# Side-chain requirements of a minibinder against the copper chaperone CopZ

## The starting design and its binding site

The starting design is a helical minibinder of 67 residues, modelled with its first two helices against a largely helical, acidic face of the copper chaperone CopZ from Actinomycetes. Every structure and every effect on binding described here is computed by a predictive model, not measured.

Target sequence: MQKAGADAVAHPPPDHRPSTRGVEMATATYTVTGMTCEHCVASVKEEVGEIPGVTGVDVDLASGRLDVTSEGDVDRSAVESAVTEAGYQLS

Starting binder sequence: PEELVRAVRERLRRVRPLAEGMSRAEMREFLAGAAERAIRKYGRRYSEAEREIVRRRARWIIEELVN

In silico complex, binder last:
Amino acid sequence: MQKAGADAVAHPPPDHRPSTRGVEMATATYTVTGMTCEHCVASVKEEVGEIPGVTGVDVDLASGRLDVTSEGDVDRSAVESAVTEAGYQLS
Amino acid sequence: PEELVRAVRERLRRVRPLAEGMSRAEMREFLAGAAERAIRKYGRRYSEAEREIVRRRARWIIEELVN
């Protein structure tokens, strides 16, 4: 009897304690296709930086490498959606 | 659509530093894309006519930020 997506229920306590000392930083590396210029990089940085928890975004235009630094885990699907929103593809 | 214009202006100001070092043409392209994405994200509750007013206002905000 597990209820997924019950985040609309009245103010439950957070899943994890609000302790900045216990926040774990992670870096994930992805590849983006379709970028050809500096404004492409800026658009990806804009959209990926909007993902909750993301604290750093590094993009290499030549290789298409995308490094996402975040507090806690960030879903690949969230990164994919952000890159698609910017106009490119996550491979 | 004053609230939407304000939200778009704030977003464009926040992301403008990502365009440092770009040519003016590139800055316009970046900021135009950012404005369109902001209108899509924040403007779903507005009519198409209202969103068009905001697009026109965003062009002037972009010129202000590029210059």

On binder helix 1, R11 forms salt bridges with target E46, E47 and E50, and R14 pairs with target E50. Binder V15 and L18 rest against target E46, with L18 also reaching target K45. In the following loop, M22 lies against target E38 and H39. On binder helix 2, E29 hydrogen-bonds to target H39, F30 covers target A42 and S43, and R37, R40 and K41 between them engage target E46, E47 and E85.

Each step alters the parent sequence, meaning the best design so far, and is compared with it. All substitutions are in the binder.

## The glutamate cluster

Step 1 makes R11H, replacing the arginine that bridges target E46, E47 and E50. Predicted affinity falls, and R11 stays. The model cannot place the variant reliably, plausibly because histidine is shorter and mostly uncharged, and so a poor partner for clustered carboxylates.

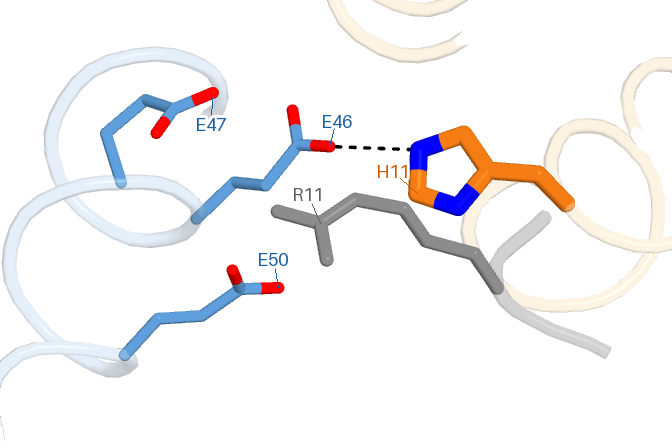
R11H beside target E46, E47 and E50, with the old side chain in gray, the new one in orange and target residues in blue. Dashes in these pictures mark polar contacts in a single prediction; the discussion ignores those that don't recur across predictions.

Step 2 combines A32S and A34S on helix 2, where A32 has no consistent target contact and A34 only grazes target E46. The pair outperforms the parent sequence in silico and is carried forward. S34 now hydrogen-bonds to target E46, and binder E29 gains packing against target H39. A small hydroxyl meeting a carboxylate is the likeliest source of the benefit, although neither substitution is tested alone.

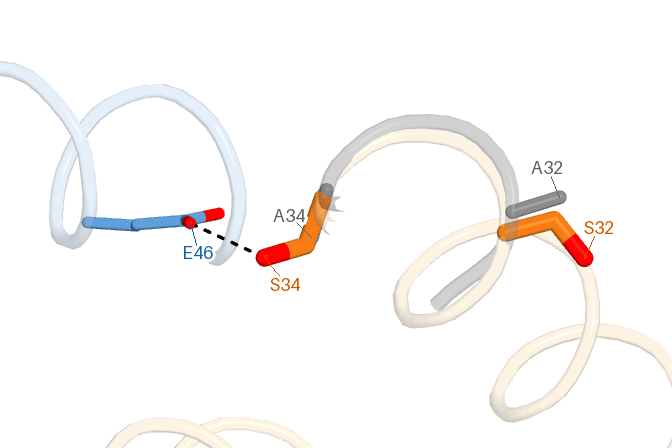
A34S and A32S, shown with target E46.

Step 3 introduces K41Q at a lysine that now pairs with target E47 and E50 and leans on target E85. By the model, the variant is far less likely to bind, and it is discarded. No dependable complex emerges. Glutamine can donate hydrogen bonds but has no charge, which suggests that electrostatic attraction matters here.

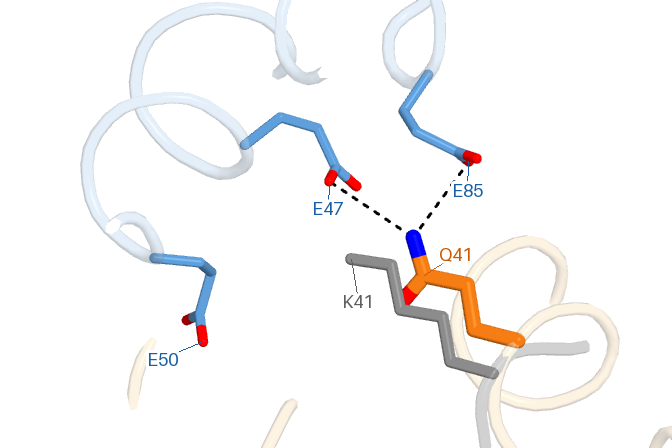
K41Q with target E47, E50 and E85.

## Helix 1 against target K45 and E46

In step 4, R11F replaces the arginine facing target E46, E47 and E50, while L18G removes a side chain resting on target E46. Predicted affinity drops sharply, so the parent sequence stands. The binding geometry becomes uncertain. Phenylalanine cannot form salt bridges, and glycine both gives up packing and tends to weaken helices, so either could be responsible.

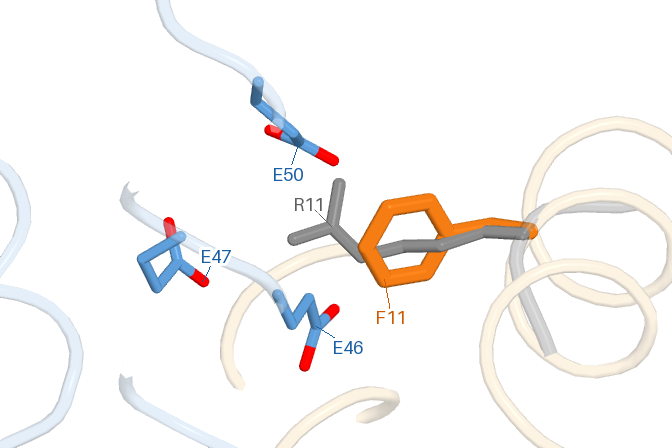
R11F laid onto the earlier design's pose, near target E46, E47 and E50.

Step 5 enlarges two side chains through V15L and A19V. V15 touches target E46, whereas A19 has no regular partner on CopZ. The variant underperforms heavily in silico and is dropped. It has no trustworthy placement; the added bulk may crowd a close fit, or the branched valine may disturb helix 1.

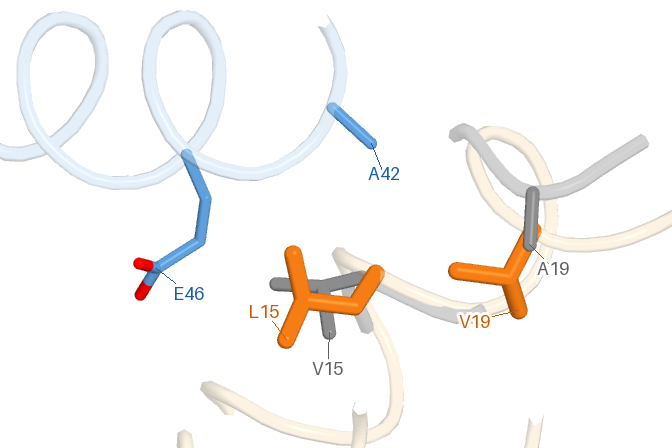
V15L and A19V with target A42 and E46.

Step 6 makes L18A alone, trimming the leucine that lies against target E46. This is expected to hurt greatly, and L18 is retained. The model no longer settles on a binding mode. Since alanine suits helices well, lost nonpolar packing is a likelier cause than poor helix formation. Even a glutamate offers methylene groups for a leucine to cover.

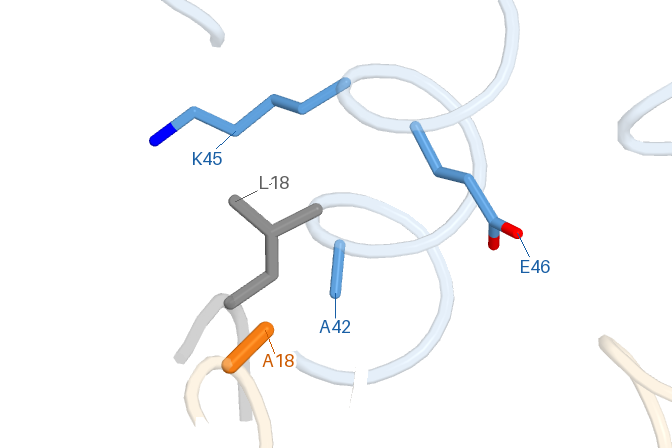
L18A with target A42, K45 and E46.

## The centre of helix 2

Step 7 pairs F30L with R37K. F30 spans target H39, A42, S43 and E46, while R37 forms salt bridges with target E46 and E47 and lies against target E47, E85 and A86. The variant is less likely to bind, by the model, and is not kept. Its contacts cannot be assigned with confidence. Both substitutions preserve general chemical character, so shape or reach probably matters at one or both sites.

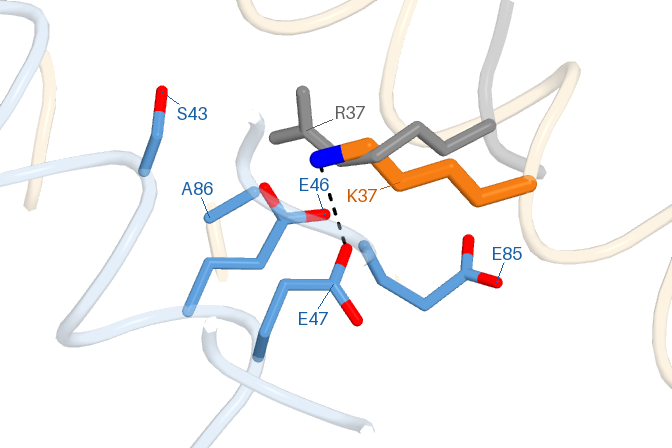
R37K among target S43, E46, E47, E85 and A86.

Step 8 brings S34H and R37Q, changing the serine bonded to target E46 and the arginine paired with target E46 and E47. Predicted affinity falls steeply, and both are rejected. No reliable arrangement is found. Histidine may be too large for the serine's space, and glutamine removes a positive charge from acidic surroundings, but the effects cannot be separated.

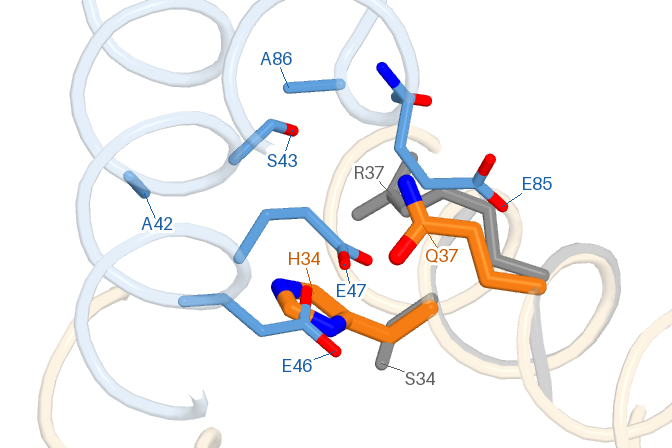
R37Q and S34H laid onto the earlier design's pose, with target A42, S43, E46, E47, E85 and A86.

## Helix 3, outside the contact surface

Step 9 applies W60F and E64R to helix 3, where neither residue has lasting contact with CopZ. Predicted affinity rises, and both join the parent sequence. The new side chains also lack steady target contacts, so the interface does not explain the gain. A more positive net charge might favor the acidic target, or the binder's own packing might improve.

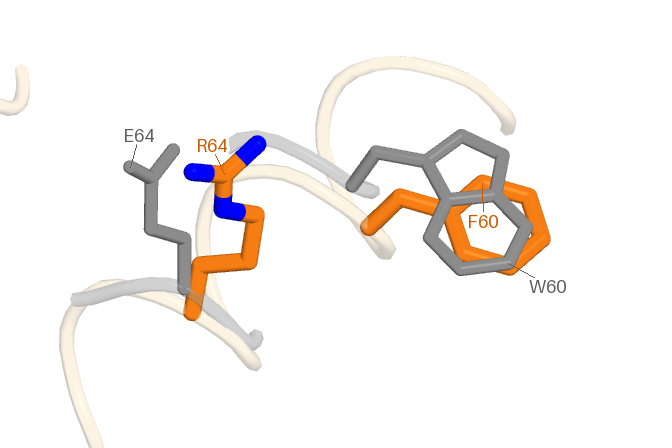
W60F and E64R, with no target residue close enough to be drawn.

## The surface around target H39 and A42

Step 10 combines L18K and E26Q. In the parent sequence, L18 contacts target K45 and E46, and E26 hydrogen-bonds to target H39. The combination is expected to hurt severely and is set aside. The modelled complex is too uncertain to interpret. A lysine near target K45 could be repelled, and the amide at binder position 26 could be a weaker partner for histidine.

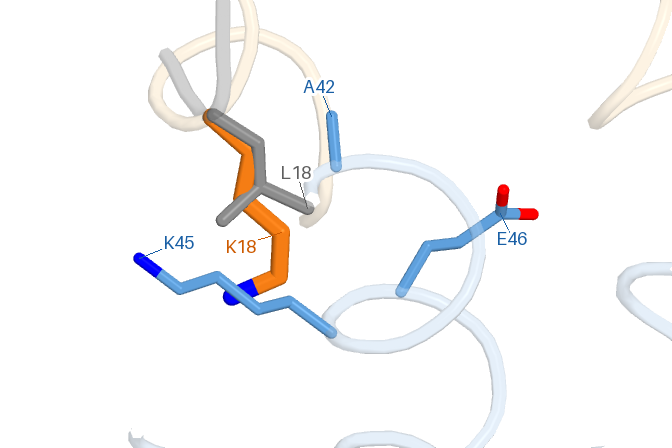
L18K with target A42, K45 and E46.

Step 11, E29S, shortens a glutamate that sits against target H39. It underperforms in silico, leaving E29 in place. Serine still touches the histidine, but binder R37 loses its packing against target E47. That indirect change hints at a small shift in how helix 2 is seated.

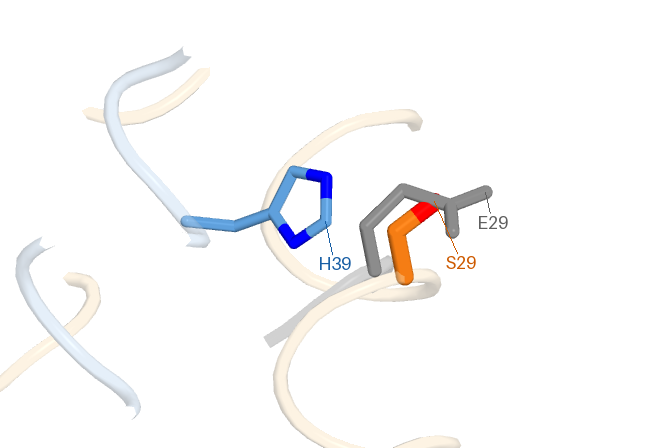
E29S beside target H39.

In step 12, F30S removes the ring covering target H39, A42, S43 and E46. The model finds binding much less likely, and F30 remains. The variant has no well-defined position on CopZ. The small target residues A42 and S43 presumably leave room for a broad hydrophobic group, which serine cannot supply.

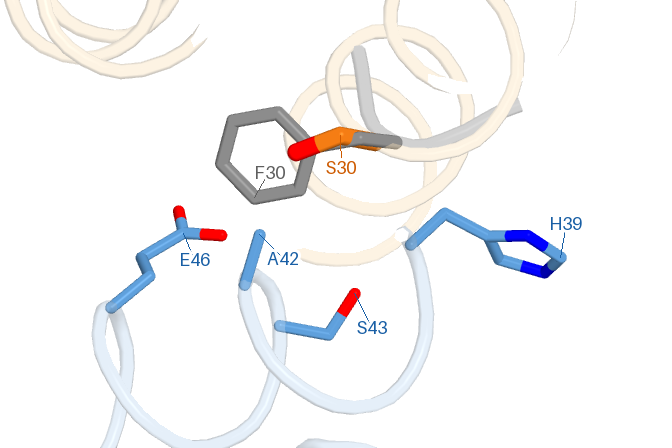
F30S laid onto the earlier design's pose, with target H39, A42, S43 and E46.

Step 13 joins R11N, at the arginine bridging target E46, E47 and E50, with E26W, at the glutamate bonded to target H39. A large fall in predicted affinity follows, and neither is adopted. No credible interface remains to inspect. Loss of charge at position 11 would fit the histidine and phenylalanine variants, though a bulky tryptophan may add its own penalty.

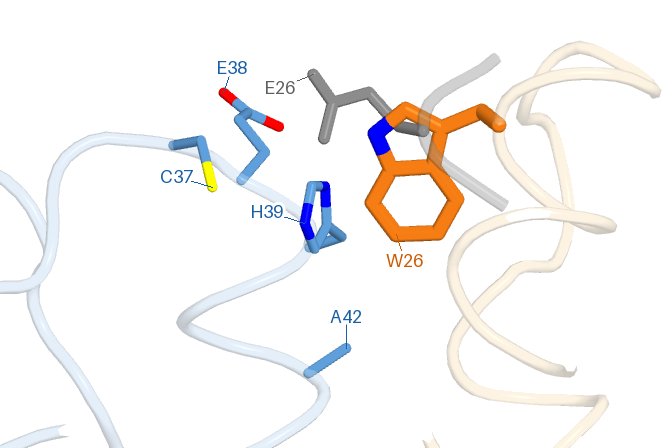
E26W with target C37, E38, H39 and A42.

## Helix 2 and the adjoining loop

Step 14 makes Y42K at a binder tyrosine with no persistent target contact. The substitution is expected to help and enters the parent sequence. The lysine finds no steady partner either, so direct contacts do not account for the result. As with E64R, the added positive charge may contribute attraction at longer range.

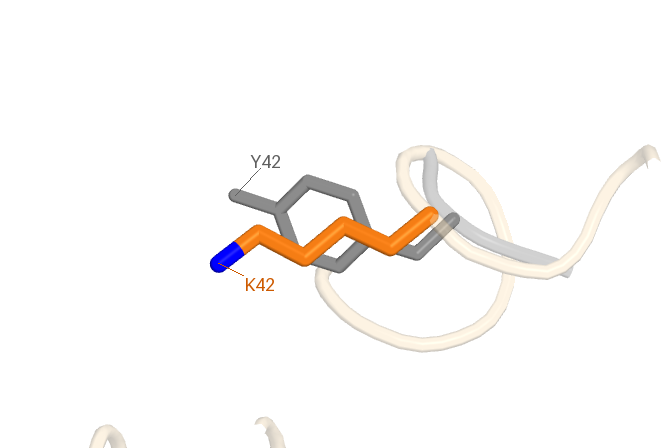
Y42K in the binder, with no target residue near enough to be drawn.

Step 15 introduces S34N at the serine that hydrogen-bonds to target E46. The variant underperforms by a wide margin in silico, and S34 is kept. The model cannot seat it convincingly. Asparagine can also donate hydrogen bonds, so size is the likelier problem, consistent with alanine and serine being accommodated and the histidine-containing variant faring poorly.

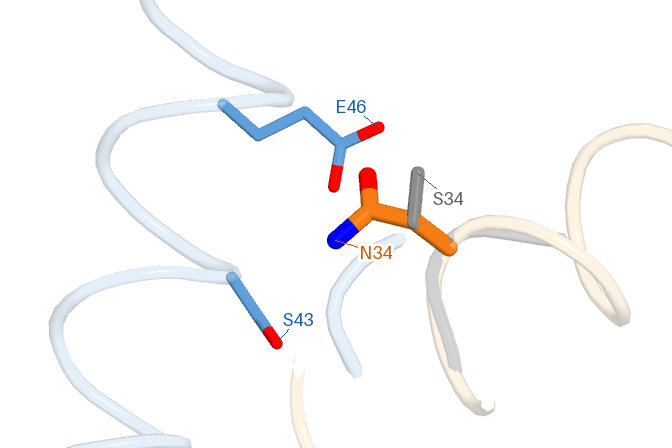
S34N laid onto the earlier design's pose, beside target S43 and E46.

Step 16 combines F30D and R37K, replacing the ring over target H39, A42, S43 and E46 and the arginine that contacts target E46, E47, E85 and A86. Binding becomes far less likely, by the model, and the parent sequence is unchanged. The placement is again unreliable. The loss is larger than when R37K accompanied F30L, which points to aspartate being unwelcome near target E46, although the parent sequences differ.

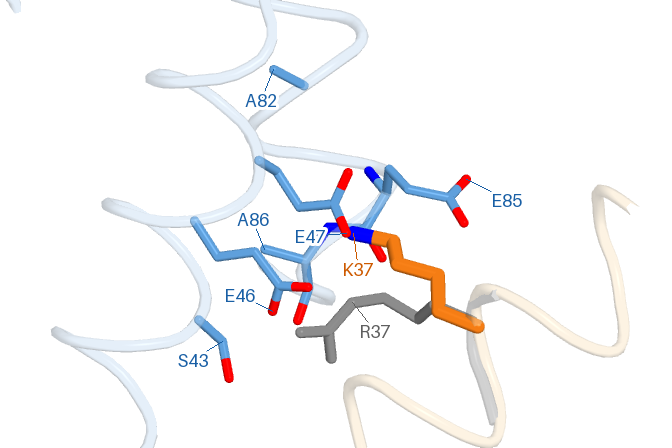
R37K laid onto the earlier design's pose, with target S43, E46, E47, A82, E85 and A86.

Step 17 makes M22L in the loop, where methionine rests against target E38 and H39. Predicted affinity rises, and the leucine is adopted. It touches the same residues, so no new partner explains the gain. A less flexible hydrophobic side chain may fit this surface better or steady the loop.

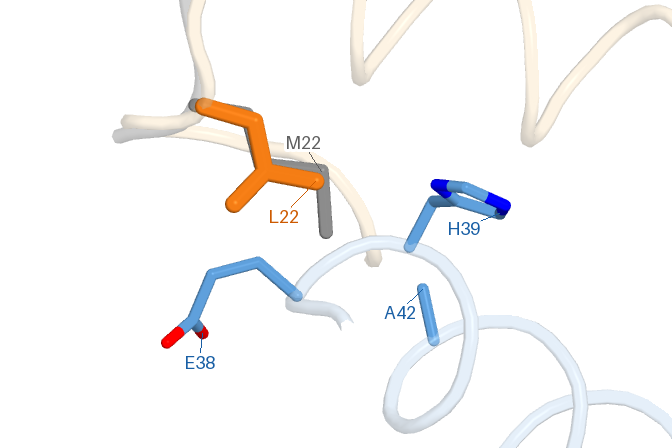
M22L with target E38, H39 and A42.

## What the predictions favor

The best design is the product of step 17. It carries M22L, A32S, A34S, Y42K, W60F and E64R, far outperforms the starting design in silico, and has a confidently predicted interface.

Final binder sequence: PEELVRAVRERLRRVRPLAEGLSRAEMREFLSGSAERAIRKKGRRYSEAEREIVRRRARFIIERLVN

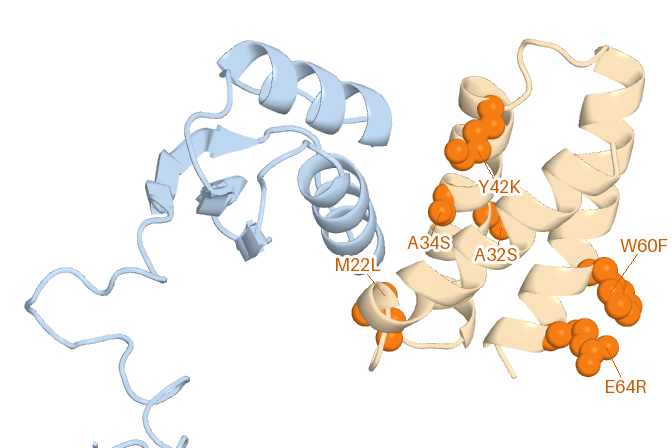
The whole final complex, with the target in pale blue, the binder in pale orange and side chains that differ from the start as orange spheres.

The predictions favor long, positively charged side chains facing target E46, E47, E50 and E85. Single substitutions support arginine at binder position 11 and lysine at 41. Arginine also appears preferable at 37, though it is only changed alongside other residues. Binder R14 and R40 add salt bridges whose importance is untested.

Beside these charges, the model prefers closely fitted packing: a broad hydrophobic ring at binder position 30 over target A42 and S43, leucine at 18 against target K45 and E46, leucine at 22 against target E38 and H39, and probably valine at 15. Binder position 34 suits a small residue, with serine able to bond to target E46. Near target H39, glutamate is favored over serine at binder position 29, while the case for E26 rests on paired substitutions. Added positive charge outside the contact surface may also help.

The changes to avoid, by these predictions, are neutralizing the basic residues that meet the glutamate cluster, cutting back binder L18 or F30, and enlarging position 34 beyond serine. Paired substitutions also caution against charges at binder positions 18 and 30 and extra bulk at 15 and 19.